Side-chain substitutions in a nanobody designed against MsrB

Target, peptide methionine sulfoxide reductase MsrB: MSKKNLDHLSEEQRYVTQEKGTEAPFTGELLHNKESGTYQCVCCGADLFSSDTKFDSGTGWPSFYDVMSSTAVKVEVDHSHGMVRQEVLCGSCNAHLGHVFNDGPDPTGLRYCINSLSLEFEKD

Starting nanobody, numbered sequentially along the chain: QLQLVESGGGLVQAGGSMRLSCAASGSLEGYIVGWHRQAPGKQRELVAAIEDDGAGSDDSVKGRFTISRDNTKNTVYLQMNSLKVEDTAVYYCARGPGFSSSRRYWGQGTQVTVSS

Here is the predicted structure of the unmutated complex.
């Protein structure tokens, strides 16, 4: 894994991706984005999610039911705060993205609940 | 077991203001607390949420509803301004680790009725 150059990130983007922060609900610029394209890691540019898998979850955060490829993300068990959650990390650079839950729609049944601040959108 | 008690609802004229309170029997720190509403014949919807790092509200109420928290009182508030008839609903407070957890706790709700 190469060293990350993070000079392009805002303070808020660094808080989310590097310090495992969560953006405030309803505040993400990509929450309501409906354009066709690819959601990429804001830190390293790796492709993470396709717009084809984005859906409205009613939660105040961007949600996807599937990943771009089997190596796009890593999932690790998170036991913090007396909870068991599955943390989602960028597969290329380990940036914190959000969490994944089993309450999503068909075909996967998964909901990737992702911070808009961890993403950059490349319009088709 | 955590208990949440909503208060502050009632009848208000359109254009008016109201503040709802949600008192918790235990700490809210480290959790996400949300205000949901359910109008007759509609599904319950999240309208505002607060957590340690910040707060936000849905576009349907943006600029009119503000959520806040007082950790010394274990209480979350919903300040509702410029109320509209379509804001009429039962308002529920909920605490959960991310709203998707089966460990989410709900209050019993408080009725808000906005008259024209």
């Amino acid at each position: 894994m190469s060293k990350k150059n993070l000079d392009h990130l805002s303070e808020e983007q660094r808080y989310v991706t590097q310090e495992k922060g969560t953006e405030a609900p309803f505040t993400g610029e990509l929450l309501h984005n409906k354009e066709s394209g690819t959601y990429q890691c804001v830190c390293c540019g790796a492709d993470l999610f396709s717009s084809d898998t984005k859906f409205d979850s009613g939660t105040g955060w961007p949600s996807f039911y599937d990943v771009m490829s089997s190596t796009a993300v890593k999932v690790e068990v998170d036991h913090s705060h007396g909870m068991v959650r599955q943390e989602v990390l960028c597969g290329s650079c380990n940036a914190h993205l959000g969490h994944v839950f089993n309450d999503g729609p068909d075909p996967t049944g998964l909901r990737y609940c992702i911070n808009s601040l961890s993403l950059e959108f490349e319009k088709d | 077991q955590l208990q949440l008690v909503e208060s502050g609802g009632g009848l208000v004229q359109a254009g008016g203001s109201m503040r709802l309170s949600c008192a918790a029997s235990g700490s809210l720190e480290g959790y996400i607390v949300g205000w949901h509403r359910q109008a007759p014949g509609k599904q319950r919807e999240l309208v505002a949420a607060i957590e340690d790092d910040g707060a936000g509200s849905d576009d349907s109420v943006k600029g009119r509803f503000t959520i806040s928290r007082d950790n010394t009182k274990n209480t979350v508030y919903l300040q509702m301004n410029s109320l509209k008839v379509e804001d009429t609903a039962v308002y529920y407070c909920a605490r959960g680790p991310g709203f998707s957890s089966s460990r989410r706790y709900w209050g019993q709700g408080t009725q808000v009725t906005v008259s024209s």

All structures and effects below come from prediction rather than measurement, and real binding may differ.

1. The mutant D53S/F99E ranked better than the starting nanobody and became the parent sequence. Both original residues had only grazed MsrB. In CDR2, S53 now hydrogen-bonded to the backbone of target T22. In CDR3, E99 lay against target W61 and C113, hydrogen-bonded to T22 and H99, and formed a salt bridge and a backbone hydrogen bond with R85. These polar partners plausibly suited a carboxylate more than a phenyl ring.

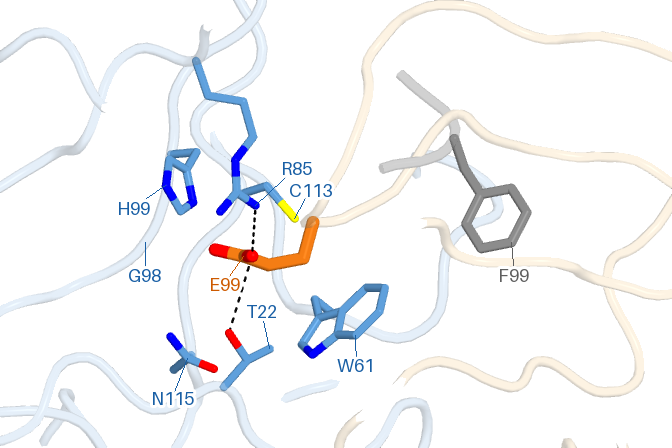
F99E near target T22, W61, R85 and H99, with the old side chain gray, the new one orange and target residues blue. Each close-up shows one of several predicted models, with close polar atoms joined by dashes; the text counts only contacts that most of the models share.

2. G30P/E99K left the ranking about level and was not retained. P30 in CDR1 packed against target M83, which glycine had merely brushed. K99 lost the salt bridge to target R85 but kept the backbone bond and hydrogen-bonded to N115, suggesting that the negative charge was replaceable.

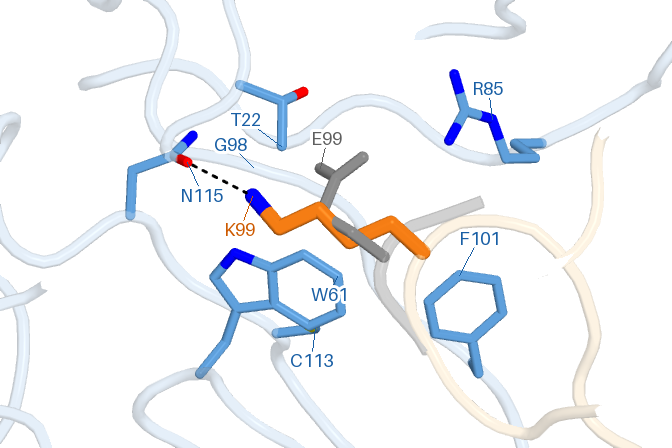
E99K beside target T22, W61, R85 and N115.

3. The predicted effect of I32Y/P97E/S102L was positive, and all three substitutions were carried forward. Y32 in CDR1 preserved isoleucine's packing on target W61 and added a hydrogen bond to the T59 backbone. L102 rested against target T59, D103 and R111, whereas serine had met F101. E97 found no steady partner, and E99 lost its packing on target W61 and C113.

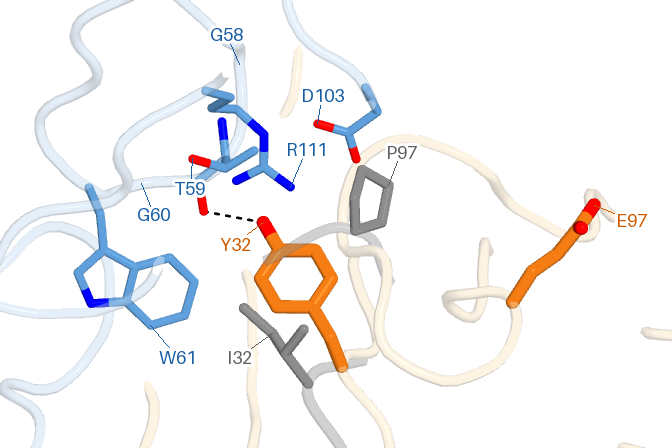
I32Y and P97E with target T59, W61, D103 and R111.

4. E29R/S57Y/S100M ranked far worse than the parent sequence, yielding no reliable complex. Of the replaced residues, only S100 had made a definite contact, a hydrogen bond to target D103. The cause remained unclear.

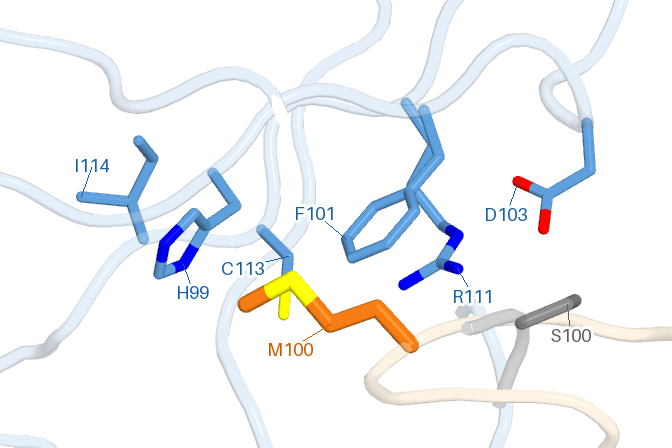
S100M overlaid on the parent pose, near target F101, D103 and R111.

5. G98S/E99P/R103F had a neutral predicted effect, so the parent sequence stayed. S98 and P99 packed on target M83, which their predecessors only skimmed in this parent, while position 103 remained peripheral. The additional packing brought no net advantage.

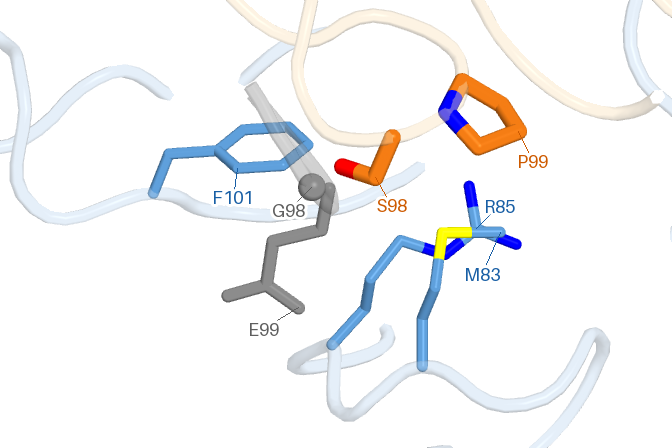
E99P and G98S near target M83, R85 and F101.

6. For A55P/G98S/S100M, the predicted effect was negative. M100 exchanged serine's hydrogen bond to target D103 for packing on T22, W61, F101 and C113 and a backbone bond to R111. Binder positions 55 and 98 stayed marginal. The contacts did not explain the decline, although adding proline and removing glycine may have constrained the loops.

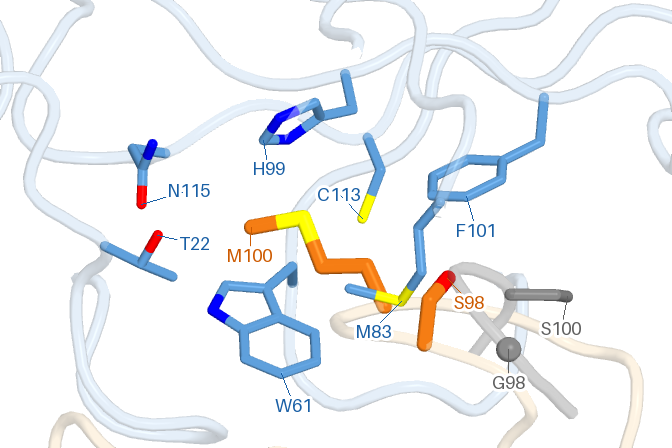
S100M and G98S with target W61, M83, F101 and C113.

7. G56V/E99Y ranked far worse and could not be placed with confidence. Binder G56 had lain at the edge of target P25 and F26, and E99 near M83 and R85. A branched valine or a bulky tyrosine may have been difficult to accommodate.

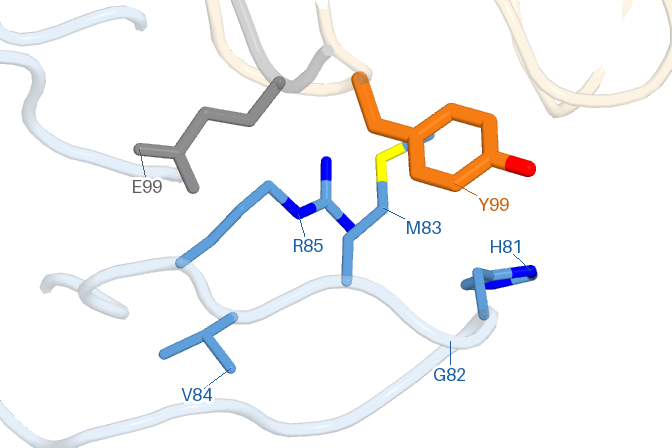
E99Y overlaid on the parent pose, near target M83, V84 and R85.

8. A strongly negative predicted effect followed Y32V/G54D/R103T, with no dependable binding arrangement. Valine could not supply the hydrogen bond from Y32 to target T59. That loss was a plausible cause, though the substitutions at the loosely contacting positions 54 and 103 could have contributed.

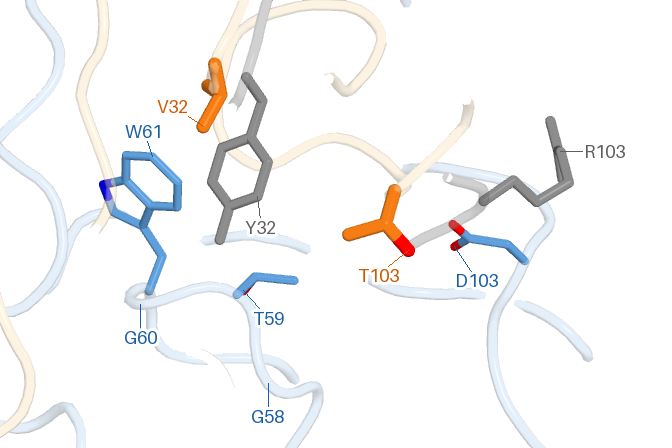
Y32V and R103T with target T59, W61 and D103.

9. S57Y/S100M/R103F ranked better and became the parent sequence. M100 gave up the bond to target D103, settled against W61, F101 and C113, and bonded through its backbone to R111. A flexible thioether is well suited to such aromatic surroundings. Y57 and F103 made only glancing contacts. Because mutants 4 and 6 also contained M100, any benefit apparently depended on the accompanying substitutions.

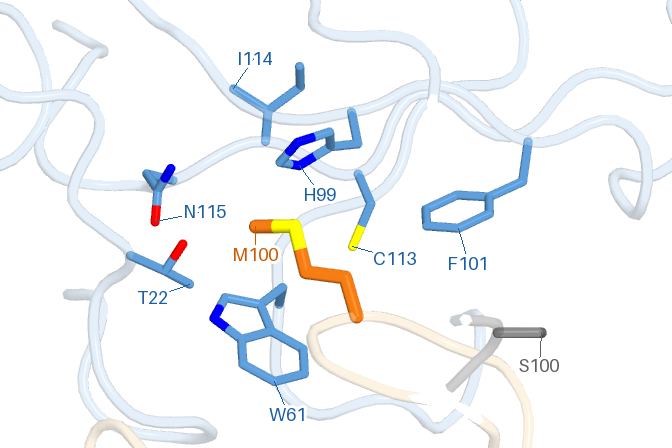
S100M among target W61, F101, C113 and I114.

10. S53H/M100I ranked far worse than this new parent, leaving the complex uncertain. Isoleucine branches near the backbone and may have fitted poorly where methionine met target W61 and F101. Alternatively, histidine may have crowded target T22 to A24, which S53 had lightly touched.

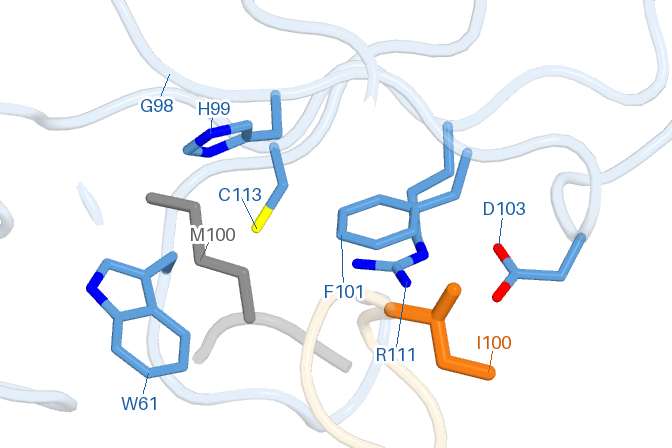
M100I overlaid on the parent pose, near target W61, F101 and C113.

11. The predicted effect of Y32L/M100Y/L102P was strongly negative. L32 still packed on target P25 and W61 but lacked the hydrogen bond to T59. Y100 retained methionine's partners and added target T22 and H99, while P102 kept contact with target D103 and R111. Elsewhere, binder L46 and D58 lost their packing on target T59 and F26, respectively, so the broader contact at position 100 came with losses across the interface.

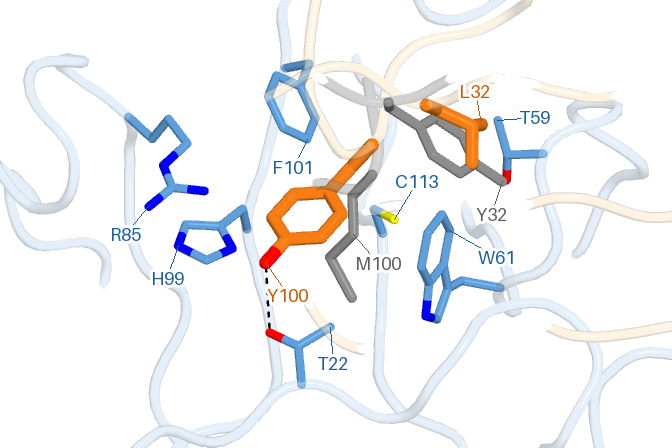
M100Y and Y32L with target T22, T59, W61 and H99.

12. E51H/G56E/M100W ranked far worse, and no credible complex emerged. Tryptophan may have been too large for methionine's site. The mutant also altered binder E51, which had packed on target P25 and W61, and placed a charge near P25 and F26.

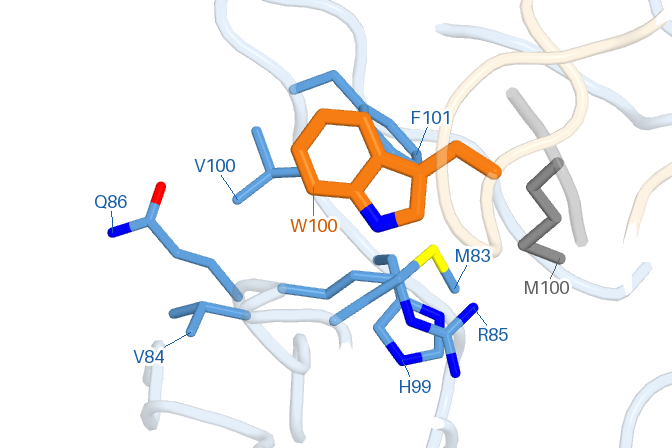
M100W overlaid on the parent pose, near target R85, H99 and F101.

13. With G98P/S101L, the predicted effect was sharply negative and the nanobody's placement unresolved. Binder G98 and S101 had scarcely met the target, so their flexibility or small size may instead have helped CDR3 position M100.

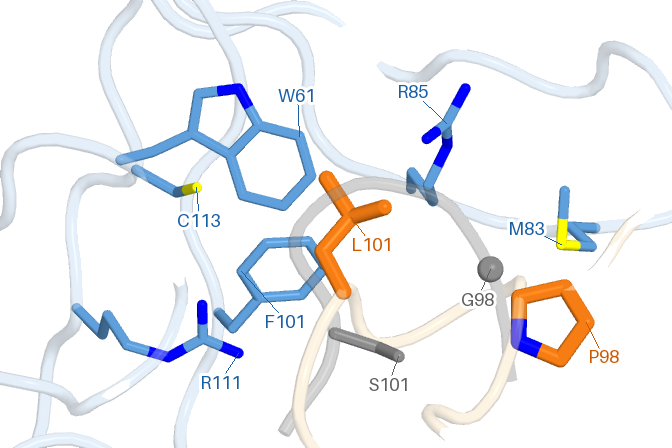
S101L and G98P with target W61, M83, F101 and R111.

14. Y32L/M100Y ranked far worse, showing that these substitutions did not need the L102P of mutant 11 to lower the ranking. L32 kept only target W61, losing P25 and the T59 bond. Y100 gained hydrogen bonds to target T22 and N115, but these either failed to compensate or came with an unsuitable ring.

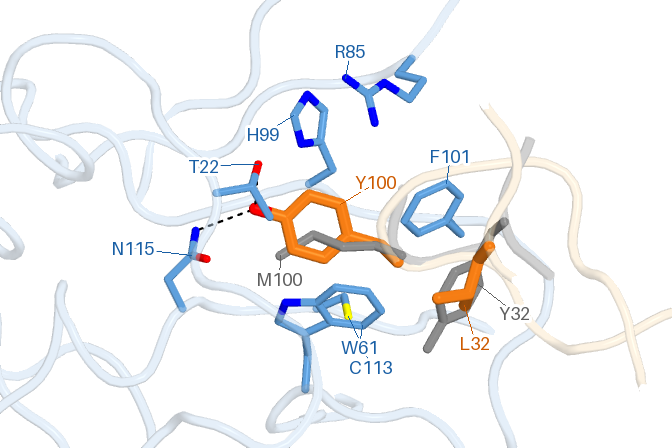
M100Y and Y32L with target T22, W61, F101 and N115.

15. Y57I/D58I/L102Q had a large negative predicted effect. Binder position 57 stayed peripheral, and I58 packed on target F26 as aspartate had. Q102 only brushed target D103 and R111, suggesting that leucine's nonpolar packing against them had been useful.

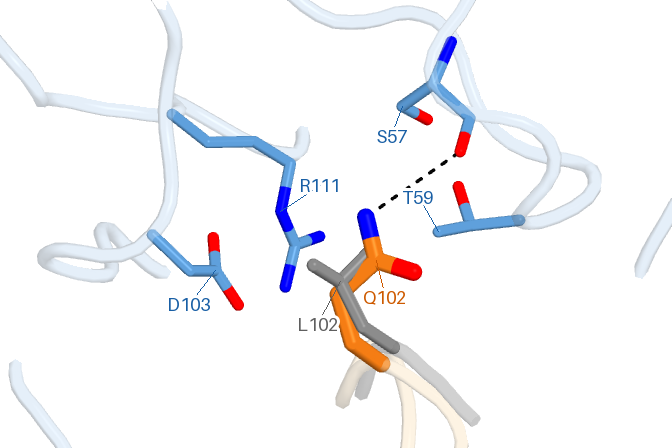
L102Q beside target S57, T59, D103 and R111.

16. The mutant Y57D/D58P ranked worse. P58 maintained the packing on target F26, and D57, like tyrosine, hardly reached it. These similar contacts offered no explanation.

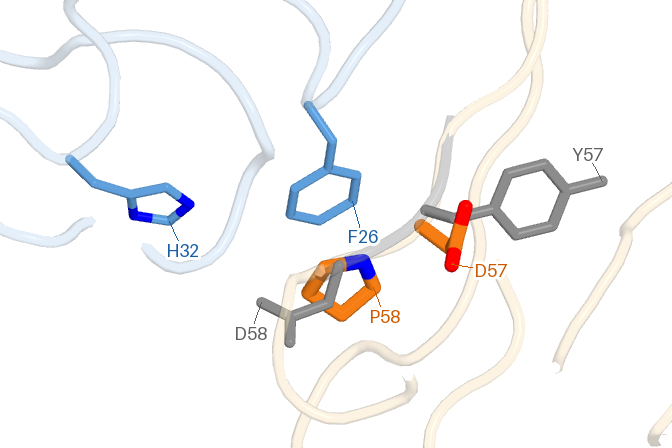
D58P and Y57D near target F26 and H32.

17. A49F/D58Y ranked far worse and gave no trustworthy pose. Binder A49 and D58 had already packed on target P25 and F26, respectively, so there was probably little room for added aromatic rings.

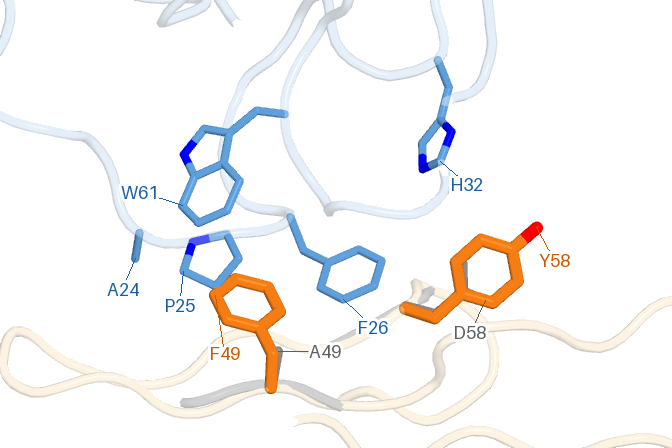
A49F and D58Y overlaid on the parent pose, near target P25 and F26.

18. E51A/R104K had a strongly positive predicted effect and was adopted. A51 gave up glutamate's packing on target P25 and W61, while position 104 had no steady contact before or after. Binder S53 regained packing on target T22 and a bond to the E23 backbone, both lost in mutant 9, and M100 reached target I114. Removing a carboxylate from a nonpolar surface may have improved the fit, although E51A was not tested alone.

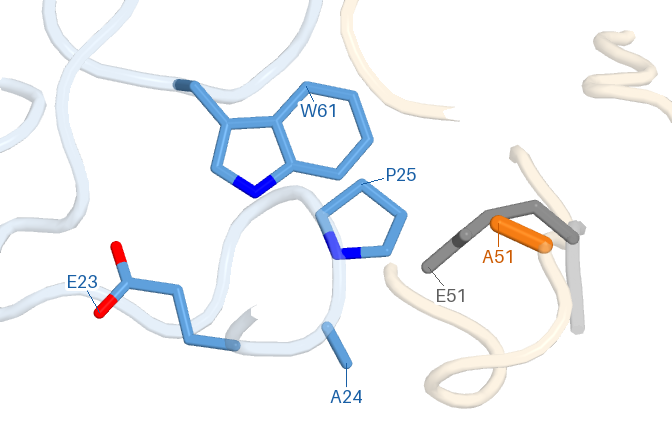
E51A beside target E23, A24, P25 and W61.

19. A49V/G56D/L102F ranked far worse than the new parent sequence, with no convincing complex. Each substitution added bulk, at binder positions 49 and 56 beside target P25 and at 102 against target D103 and R111, making crowding a possible cause.

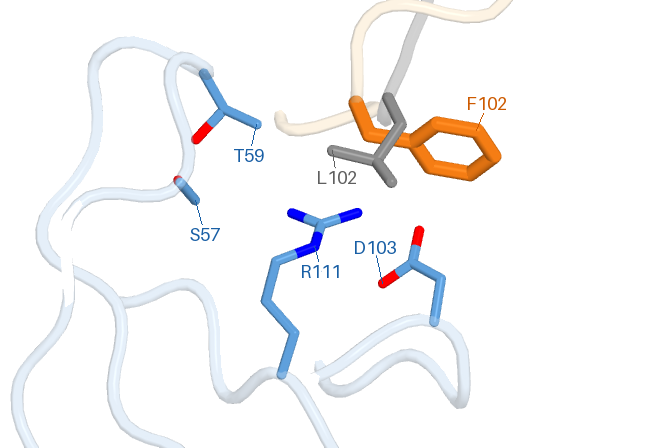
L102F near target S57, T59, D103 and R111.

The best design was mutant 18, which ranked far better than the starting nanobody and carried I32Y/E51A/D53S/S57Y/P97E/F99E/S100M/S102L/R103F/R104K.

Its sequence: QLQLVESGGGLVQAGGSMRLSCAASGSLEGYYVGWHRQAPGKQRELVAAIADSGAGYDDSVKGRFTISRDNTKNTVYLQMNSLKVEDTAVYYCARGEGEMSLFKYWGQGTQVTVSS

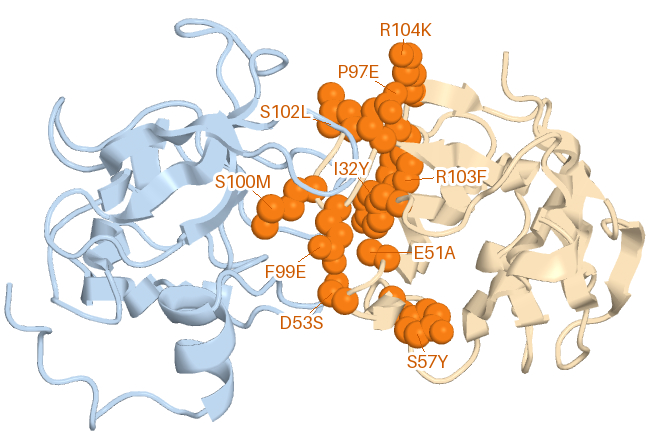
The final complex, with MsrB pale blue, the nanobody pale orange and the substituted side chains as orange spheres.

The predictions favored a flexible, unbranched hydrophobic residue, methionine, at binder position 100, against target W61, G98, F101, C113 and I114. Around it, they favored tyrosine at 32, which packed on target P25 and W61 and bonded to the T59 backbone, and leucine at 102, against target D103 and R111. Polar contacts came from a small serine at 53, bonded to the target E23 backbone, and glutamate at 99, bonded to target T22 and R85, although lysine and proline at 99 appeared in neutral mutants. Binder L46, A49 and D58 covered target P25 and F26, E97 met target M83, and the preferred design had a small, uncharged residue at 51.

The predictions disfavored mutants that enlarged binder A49 or G56, replaced Y32 or L102, or put a branched or aromatic residue at 100. Since substitutions always came in groups, each preference was an inference, but together they pointed to fit and compatible chemistry over the sheer extent of contact.